Scientist: The surface this nanobody covers is a patch of strands and a connecting loop on a bacterial cold-shock DNA-binding protein.

The target sequence is: MMQGKVKWFNNDKGYGFIEYDKLSDIFVHYSAIIKDGYKTLNEGAIVDFKLIETSKGLQAIDVVEQEMTTIK

The starting nanobody is: QVQLAESGGGLVQAGGSLRLSCAASGRTESLYSMGWFRQAPGKERDFVAGIYWRTGGSYYADSVKGRFTITRDNYKNTLYLQMDSLKPEDTAVYYCKGLYINRATLSLGEVWGQGTLVTVSS

This is the structural model for those sequences.
């Protein structure tokens, strides 16, 4: 499980990128987002994800957006 | 594993040019991306430029855009940074960084070179 920050997400195209490191933008397709309703990501949001390697390169799957950091 | 070695640093007058090299060796087939960072005395290490190994897409910090060019020689597994129109504020130790794919853990590992000093005099 990795953590990164949403660099941008294009709702019309259904994809975007997660910045894990200054040298690594990880591709994310909307179908990999775990979210009720419309599958999109907010720019700048912190996300948890798993990494997979495909023929097209590295991609994020099981992407979960952290809505709020709550200390219990 | 992957090892990185920088070279090409030195003393140059403002307005001048230098070309830095970073030779990658070892398990270079696992390289995902490489880039350059720099650290001036008393400052944090800052991003300069990066390149994706598969696509060759390059990107730059705003402070060097238009003056620096990052390139890659896939045959030699060598990363270059062409630095033109150098300014005194470009003075720093320049570090090569690489990200590699760890397929056993499905994660990204990082590796750094030892750095090369660039001094730009007015």
């Amino acid at each position: 499980m990795m953590q990164g920050k949403v660099k941008w997400f294009n709702n019309d195209k259904g994809y975007g990128f997660i910045e894990y490191d200054k040298l690594s933008d990880i591709f994310v397709h909307y179908s990999a987002i775990i979210k009720d309703g419309y599958k999109t990501l907010n720019e700048g949001a912190i996300v948890d994800f798993k990494l997979i390697e495909t023929s097209k390169g590295l991609q994020a799957i099981d992407v979960v957006e952290q809505e709020m950091t709550t200390i219990k | 594993q992957v090892q990185l070695a920088e070279s090409g640093g030195g003393l140059v007058q403002a307005g001048g040019s230098l070309r830095l090299s970073c030779a990658a060796s070892g398990r270079t087939e696992s390289l995902y991306s490489m880039g350059w960072f720099r650290q001036a005395p008393g400052k944090e290490r800052d991003f300069v430029a990066g390149i994706y190994w598969r696509t060759g897409g390059s990107y730059y910090a705003d402070s060097v855009k238009g003056r620096f060019t990052i390139t890659r020689d896939n045959y030699k597994n060598t990363l270059y940074l062409q630095m033109d129109s150098l300014k005194p504020e470009d003075t720093a130790v320049y570090y090569c960084k690489g990200l590699y794919i760890n397929r056993a853990t499905l994660s990204l590992g990082e590796v750094w070179g030892q750095g090369t000093l660039v001094t730009v005099s007015s």

Colleague: Numbering runs sequentially along each chain, with no antibody scheme. The nanobody gathers around target loop residues K22 and L23, while its CDR3 reaches Y20, E53 and L58 on the target's strands. All structures and outcomes here are computed predictions, untested by experiment.

Scientist: Each trial mutates the reference, meaning the best design so far. Binder S33, in CDR1, rests against target L23 and hydrogen-bonds to its backbone. Would you expect S33->R to destabilise the complex?

Colleague: Yes, the complex is likely destabilised. Arginine still touches L23 but loses the hydrogen bond. Binder Y52 loses its bond to the target D25 backbone, and binder Y32 and L99 leave target S24, suggesting that the long side chain crowds its neighbours.

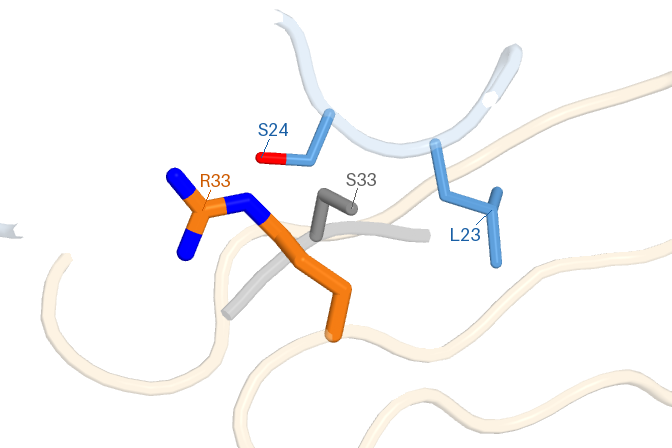
Binder S33->R beside target L23 and S24, with the old side chain gray, the new one orange and target residues blue. Each close-up shows one of several predicted models, with close polar atoms joined by dashes; a bond that most other predictions lack is treated as absent in the text.

Scientist: Binder L106 and S107, in CDR3, only graze target M2 and L51. Indicate whether L106->M/S107->T raises, lowers or preserves binding.

Colleague: It raises predicted binding and becomes the reference. M106 lies against target L51 and I52, and T107 against target M2. Methionine's reach and threonine's extra methyl probably suit this nonpolar patch, though neither mutation is isolated.

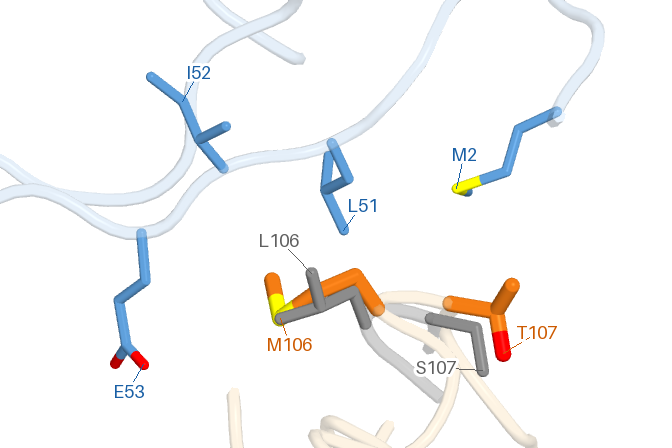
Binder L106->M/S107->T beside target M2, L51, I52 and E53.

Scientist: Binder S33 bonds to the target L23 backbone, and L108 in CDR3 nestles among target M2, Y20, L51 and L58. True or false: S33->R/L108->D would boost affinity.

Colleague: False; predicted affinity goes down sharply. No reliable bound arrangement emerges, so the new contacts are unknown. Burying aspartate's charge among hydrophobic side chains is a plausible cost, on top of any from arginine.

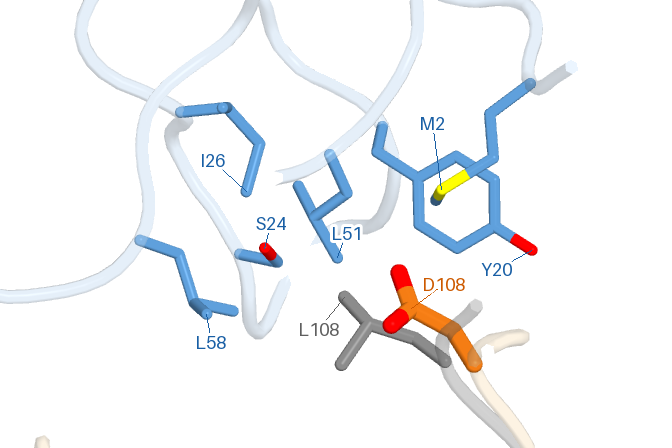
Binder L108->D, laid onto the earlier design's pose, near target M2, Y20, L51 and L58.

Scientist: Binder L99, in CDR3, touches target D21, L23 and S24, while L108 occupies that hydrophobic patch. Does L99->W/L108->Q outperform the reference?

Colleague: No, it is predicted to underperform badly, and the binder cannot be placed with confidence. Tryptophan may be too bulky beside the loop, or glutamine too polar for the patch, or both.

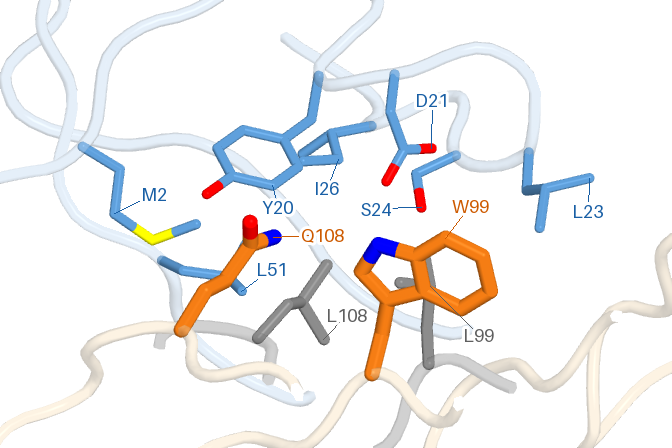
Binder L99->W/L108->Q near target M2, Y20, D21, L23 and L51.

Scientist: With M106 and T107 in place, binder S33 still bonds to the target L23 backbone. How does S33->R alone compare with this reference?

Colleague: It falls short in predicted affinity. Arginine again keeps contact with L23 without the hydrogen bond, and binder Y32 loses target S24. The mutations at 106 and 107 apparently do little to accommodate it.

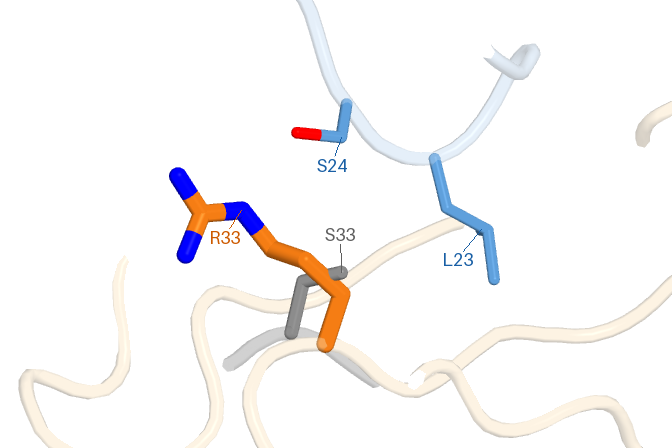
Binder S33->R beside target L23 and S24.

Scientist: Binder S33 and L99 both touch target L23, with L99 also meeting D21 and S24. Would you expect S33->R/L99->V to destabilise the complex?

Colleague: No, the complex is likely stabilised, and both mutations join the reference. R33 lies against target L23 and S24, and V99 against L23. Binder Y32 regains a hydrogen bond to the target D25 backbone and meets I26, and binder E110 bonds to target Y20, although binder L108 loses target L58. Since arginine alone fares worse, the smaller valine may make room for it. Valine's effect by itself is unknown.

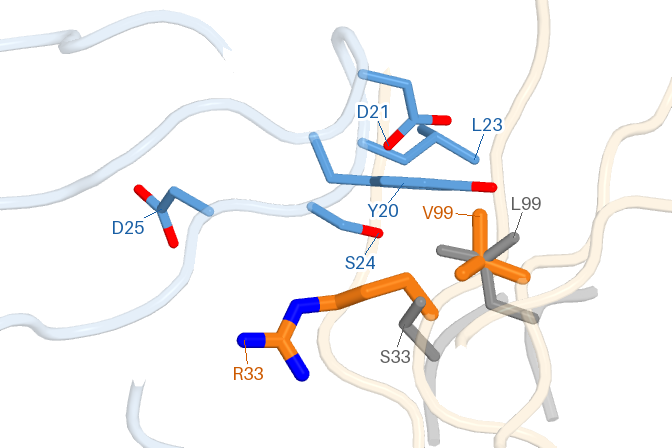
Binder S33->R/L99->V beside target Y20, D21, L23, S24 and D25.

Scientist: Binder G35 in CDR1 scarcely reaches target L23, and Y52 in CDR2 now only brushes target D25. Does G35->M/Y52->R raise, lower or preserve binding?

Colleague: It lowers predicted binding greatly. M35 presses against L23, while R52 finds no lasting partner. Binder F37 loses target K22 and L23, and binder K97 also loses L23. Methionine may be wedging the loop away from them, though arginine could share the blame.

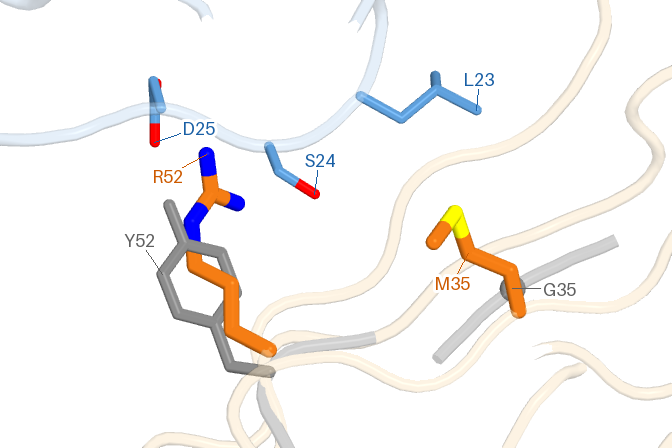
Binder G35->M/Y52->R near target L23, S24 and D25.

Scientist: Binder R33 contacts target L23 and S24, and G35 sits at the fringe of L23. True or false: R33->K/G35->V would boost affinity.

Colleague: False; computed affinity drops steeply, with no dependable bound structure. A side chain at 35 may again take space the loop needs, but lysine might also be a poor substitute for arginine.

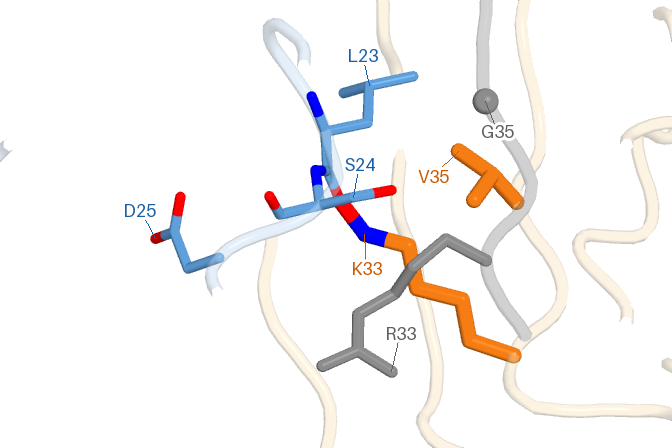
Binder R33->K/G35->V near target L23, S24 and D25.

Scientist: Binder M106 lies on target L51 and I52. Binder E110, in CDR3, touches and hydrogen-bonds to target Y20, near the similarly negative D21. Does M106->L/E110->D outperform the reference?

Colleague: No, it is predicted to underperform. Aspartate keeps glutamate's contacts, whereas leucine only skims target M2 and L51. That points to lost packing at 106 as the likelier cause.

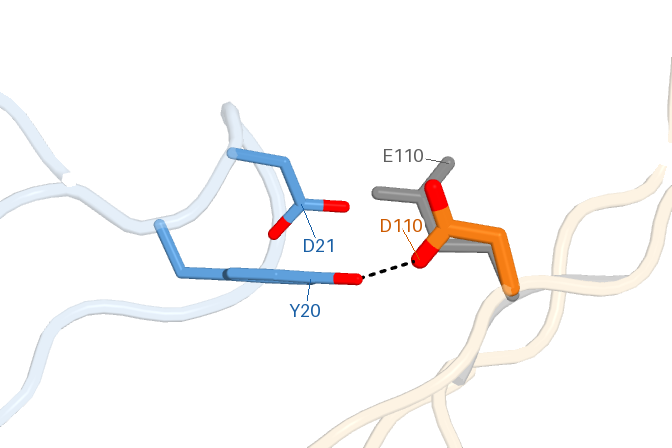
Binder E110->D beside target Y20 and D21.

Scientist: In the binder's CDR3, I101 touches target L58, and L108 touches target M2, Y20 and L51. How does I101->N/L108->I compare with the reference?

Colleague: It falls far short in modelled affinity, and its placement is uncertain. Asparagine may forfeit a nonpolar contact, and isoleucine, though hydrophobic, branches nearer the backbone and may fit poorly. The two effects cannot be separated.

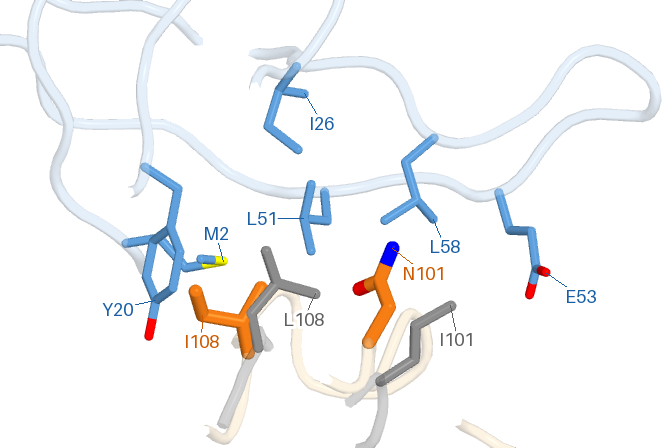
Binder I101->N/L108->I, laid onto the earlier design's pose, near target M2, Y20, L51 and L58.

Scientist: In the binder's CDR2, Y52 grazes target D25, while Y59 touches target L23 and bonds to its backbone. Would you expect Y52->W/Y59->F to destabilise the complex?

Colleague: No, stability likely stays about the same, so the reference stands. W52 remains peripheral, and F59 keeps the L23 contact without the hydrogen bond. The ring at 59 seems to matter more than its hydroxyl.

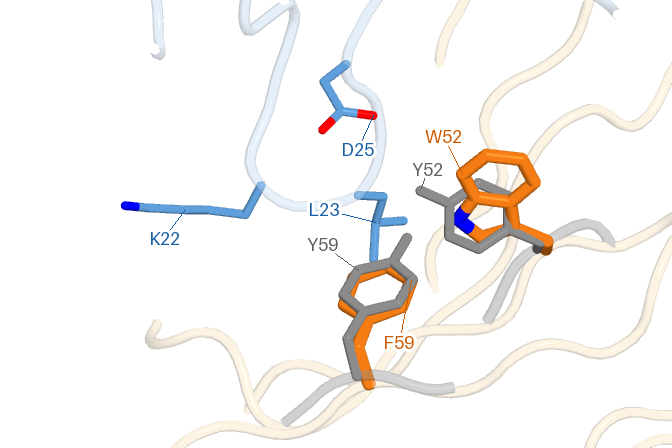
Binder Y52->W/Y59->F near target K22, L23 and D25.

Scientist: Binder M34, in CDR1, has only marginal contact with target L23. Indicate whether M34->A raises, lowers or preserves binding.

Colleague: It raises predicted binding, and A34 is carried forward in the reference. Alanine hardly touches L23 either, so its contacts do not explain the gain.

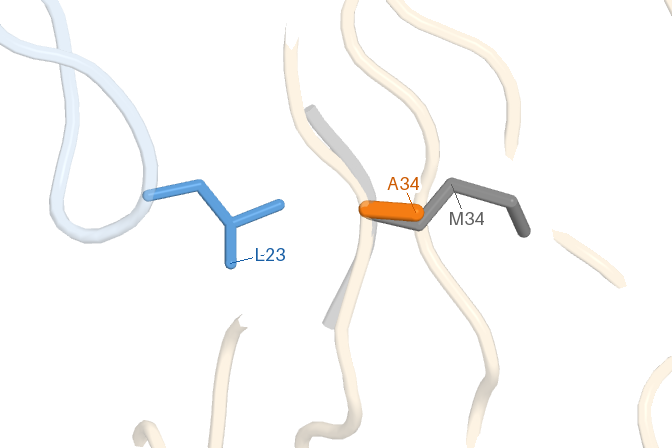
Binder M34->A near target L23.

Scientist: Binder E110 still leans on and bonds to target Y20, close to D21. True or false: E110->D alone would boost affinity.

Colleague: False; predicted affinity stays about level, and glutamate is kept. The shorter acid retains both the Y20 interactions and the like charge near D21. This supports blaming M106->L for the earlier paired loss.

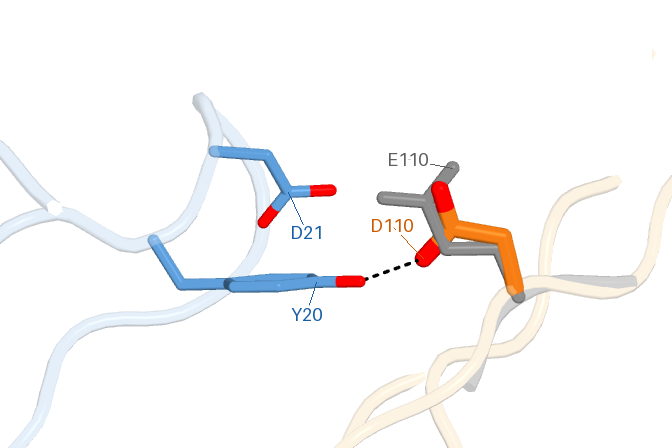
Binder E110->D beside target Y20 and D21.

Scientist: Binder G57 in CDR2 and N102 in CDR3 have no consistent target partners. Does G57->S/N102->D outperform the reference?

Colleague: No, they are predicted to perform alike, and neither mutation is kept. The new residues do not engage the target either, which probably explains the indifference.

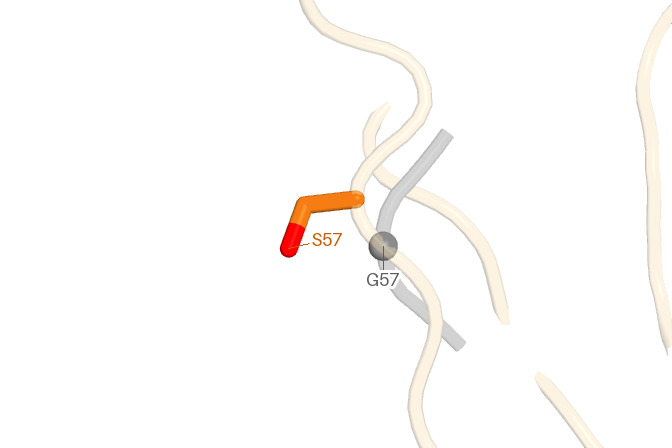
Binder G57->S, with no target residue close enough to be drawn.

Scientist: Binder Y32, in CDR1, touches target S24, I26 and L58 and bonds to the D25 backbone. Binder M106 covers target L51 and I52. How does Y32->L/M106->F compare with the reference?

Colleague: It falls far short in predicted affinity. L32 retains only L58, and F106 merely brushes target M2 and L51. Both may contribute: leucine lacks tyrosine's broad ring and hydroxyl, and rigid phenylalanine may not settle where flexible methionine does.

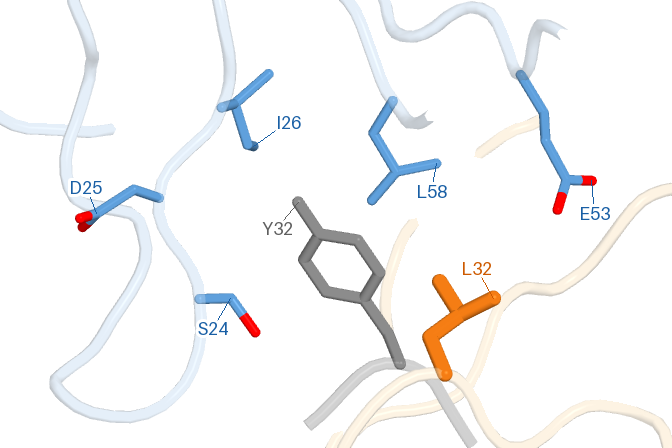
Binder Y32->L near target S24, D25, I26 and L58.

Scientist: Binder L108 sits against target M2, Y20 and L51. Would you expect L108->K to destabilise the complex?

Colleague: Yes, it is likely destabilised severely, and no convincing binding mode remains. Here the loss belongs to position 108 alone, probably because lysine brings a charge into a hydrophobic site that leucine fits closely.

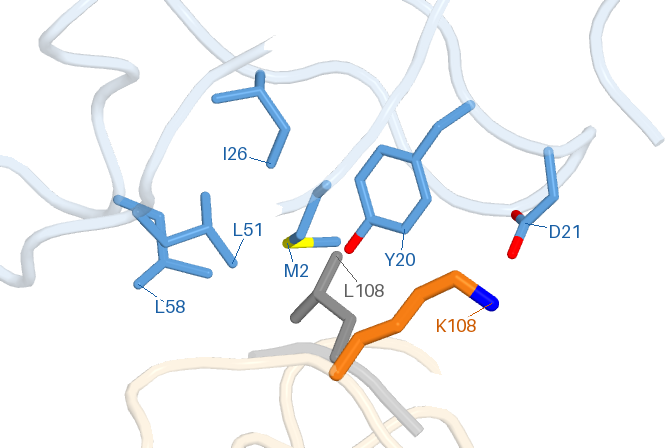
Binder L108->K near target M2, Y20, I26, L51 and L58.

Scientist: Binder G57 makes no regular target contact, and E110 bonds to target Y20 near D21. Does G57->S/E110->D raise, lower or preserve binding?

Colleague: It roughly preserves predicted binding, leaving the reference unchanged. Serine gains no partner and aspartate keeps the same contacts, consistent with their earlier neutral trials.

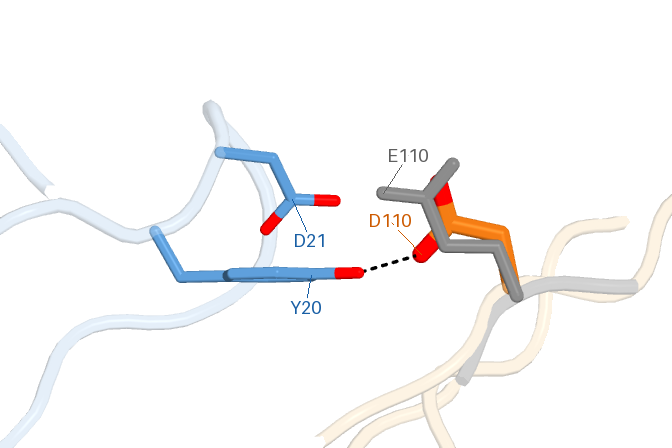
Binder E110->D beside target Y20 and D21.

Scientist: Which design is best overall?

Colleague: The one carrying S33->R/M34->A/L99->V/L106->M/S107->T. It is predicted to bind far better than the start, with a confidently modelled interface in which binder R33 also forms a salt bridge with target D25.

Its sequence is: QVQLAESGGGLVQAGGSLRLSCAASGRTESLYRAGWFRQAPGKERDFVAGIYWRTGGSYYADSVKGRFTITRDNYKNTLYLQMDSLKPEDTAVYYCKGVYINRATMTLGEVWGQGTLVTVSS

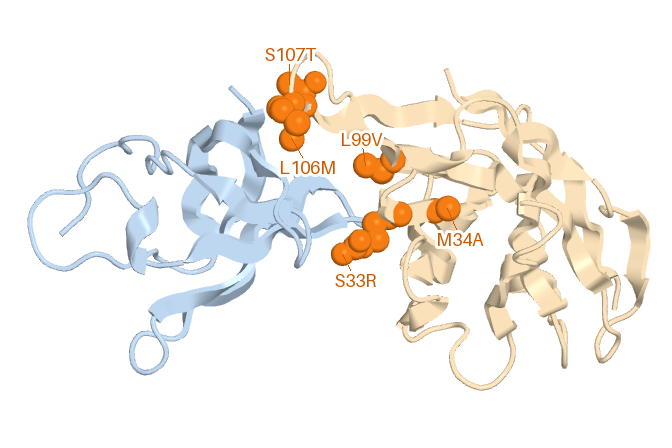
The whole final complex, with the target pale blue, the binder pale orange and side chains that differ from the start as orange spheres.

Scientist: What does this target want from a binder?

Colleague: On the strands, the predictions favor well-fitted nonpolar contacts: binder L108 against target M2, Y20 and L51, and flexible M106 with T107 over target L51, I52 and M2. Binder I101 covers target L58, and Y32 supplies both aromatic packing and a bond to the target backbone.

Around target K22 and L23, the favored design keeps binder rings at 37, 47 and 59, glycine at 35, and R33 paired with the smaller V99. Alanine at 34 helps for unclear reasons. Binder R33, K97 and R103 offer positive charges to target D25, D21 and E53 respectively, though positions 37, 47, 97 and 103 are never varied.

The predictions argue against charge at 108 and against R33 alongside L99. With less certainty, because the mutations come in pairs, they disfavor other replacements at 108, larger residues at 35, tryptophan at 99, polarity at 101, leucine or phenylalanine at 106, and losing the tyrosine at 32.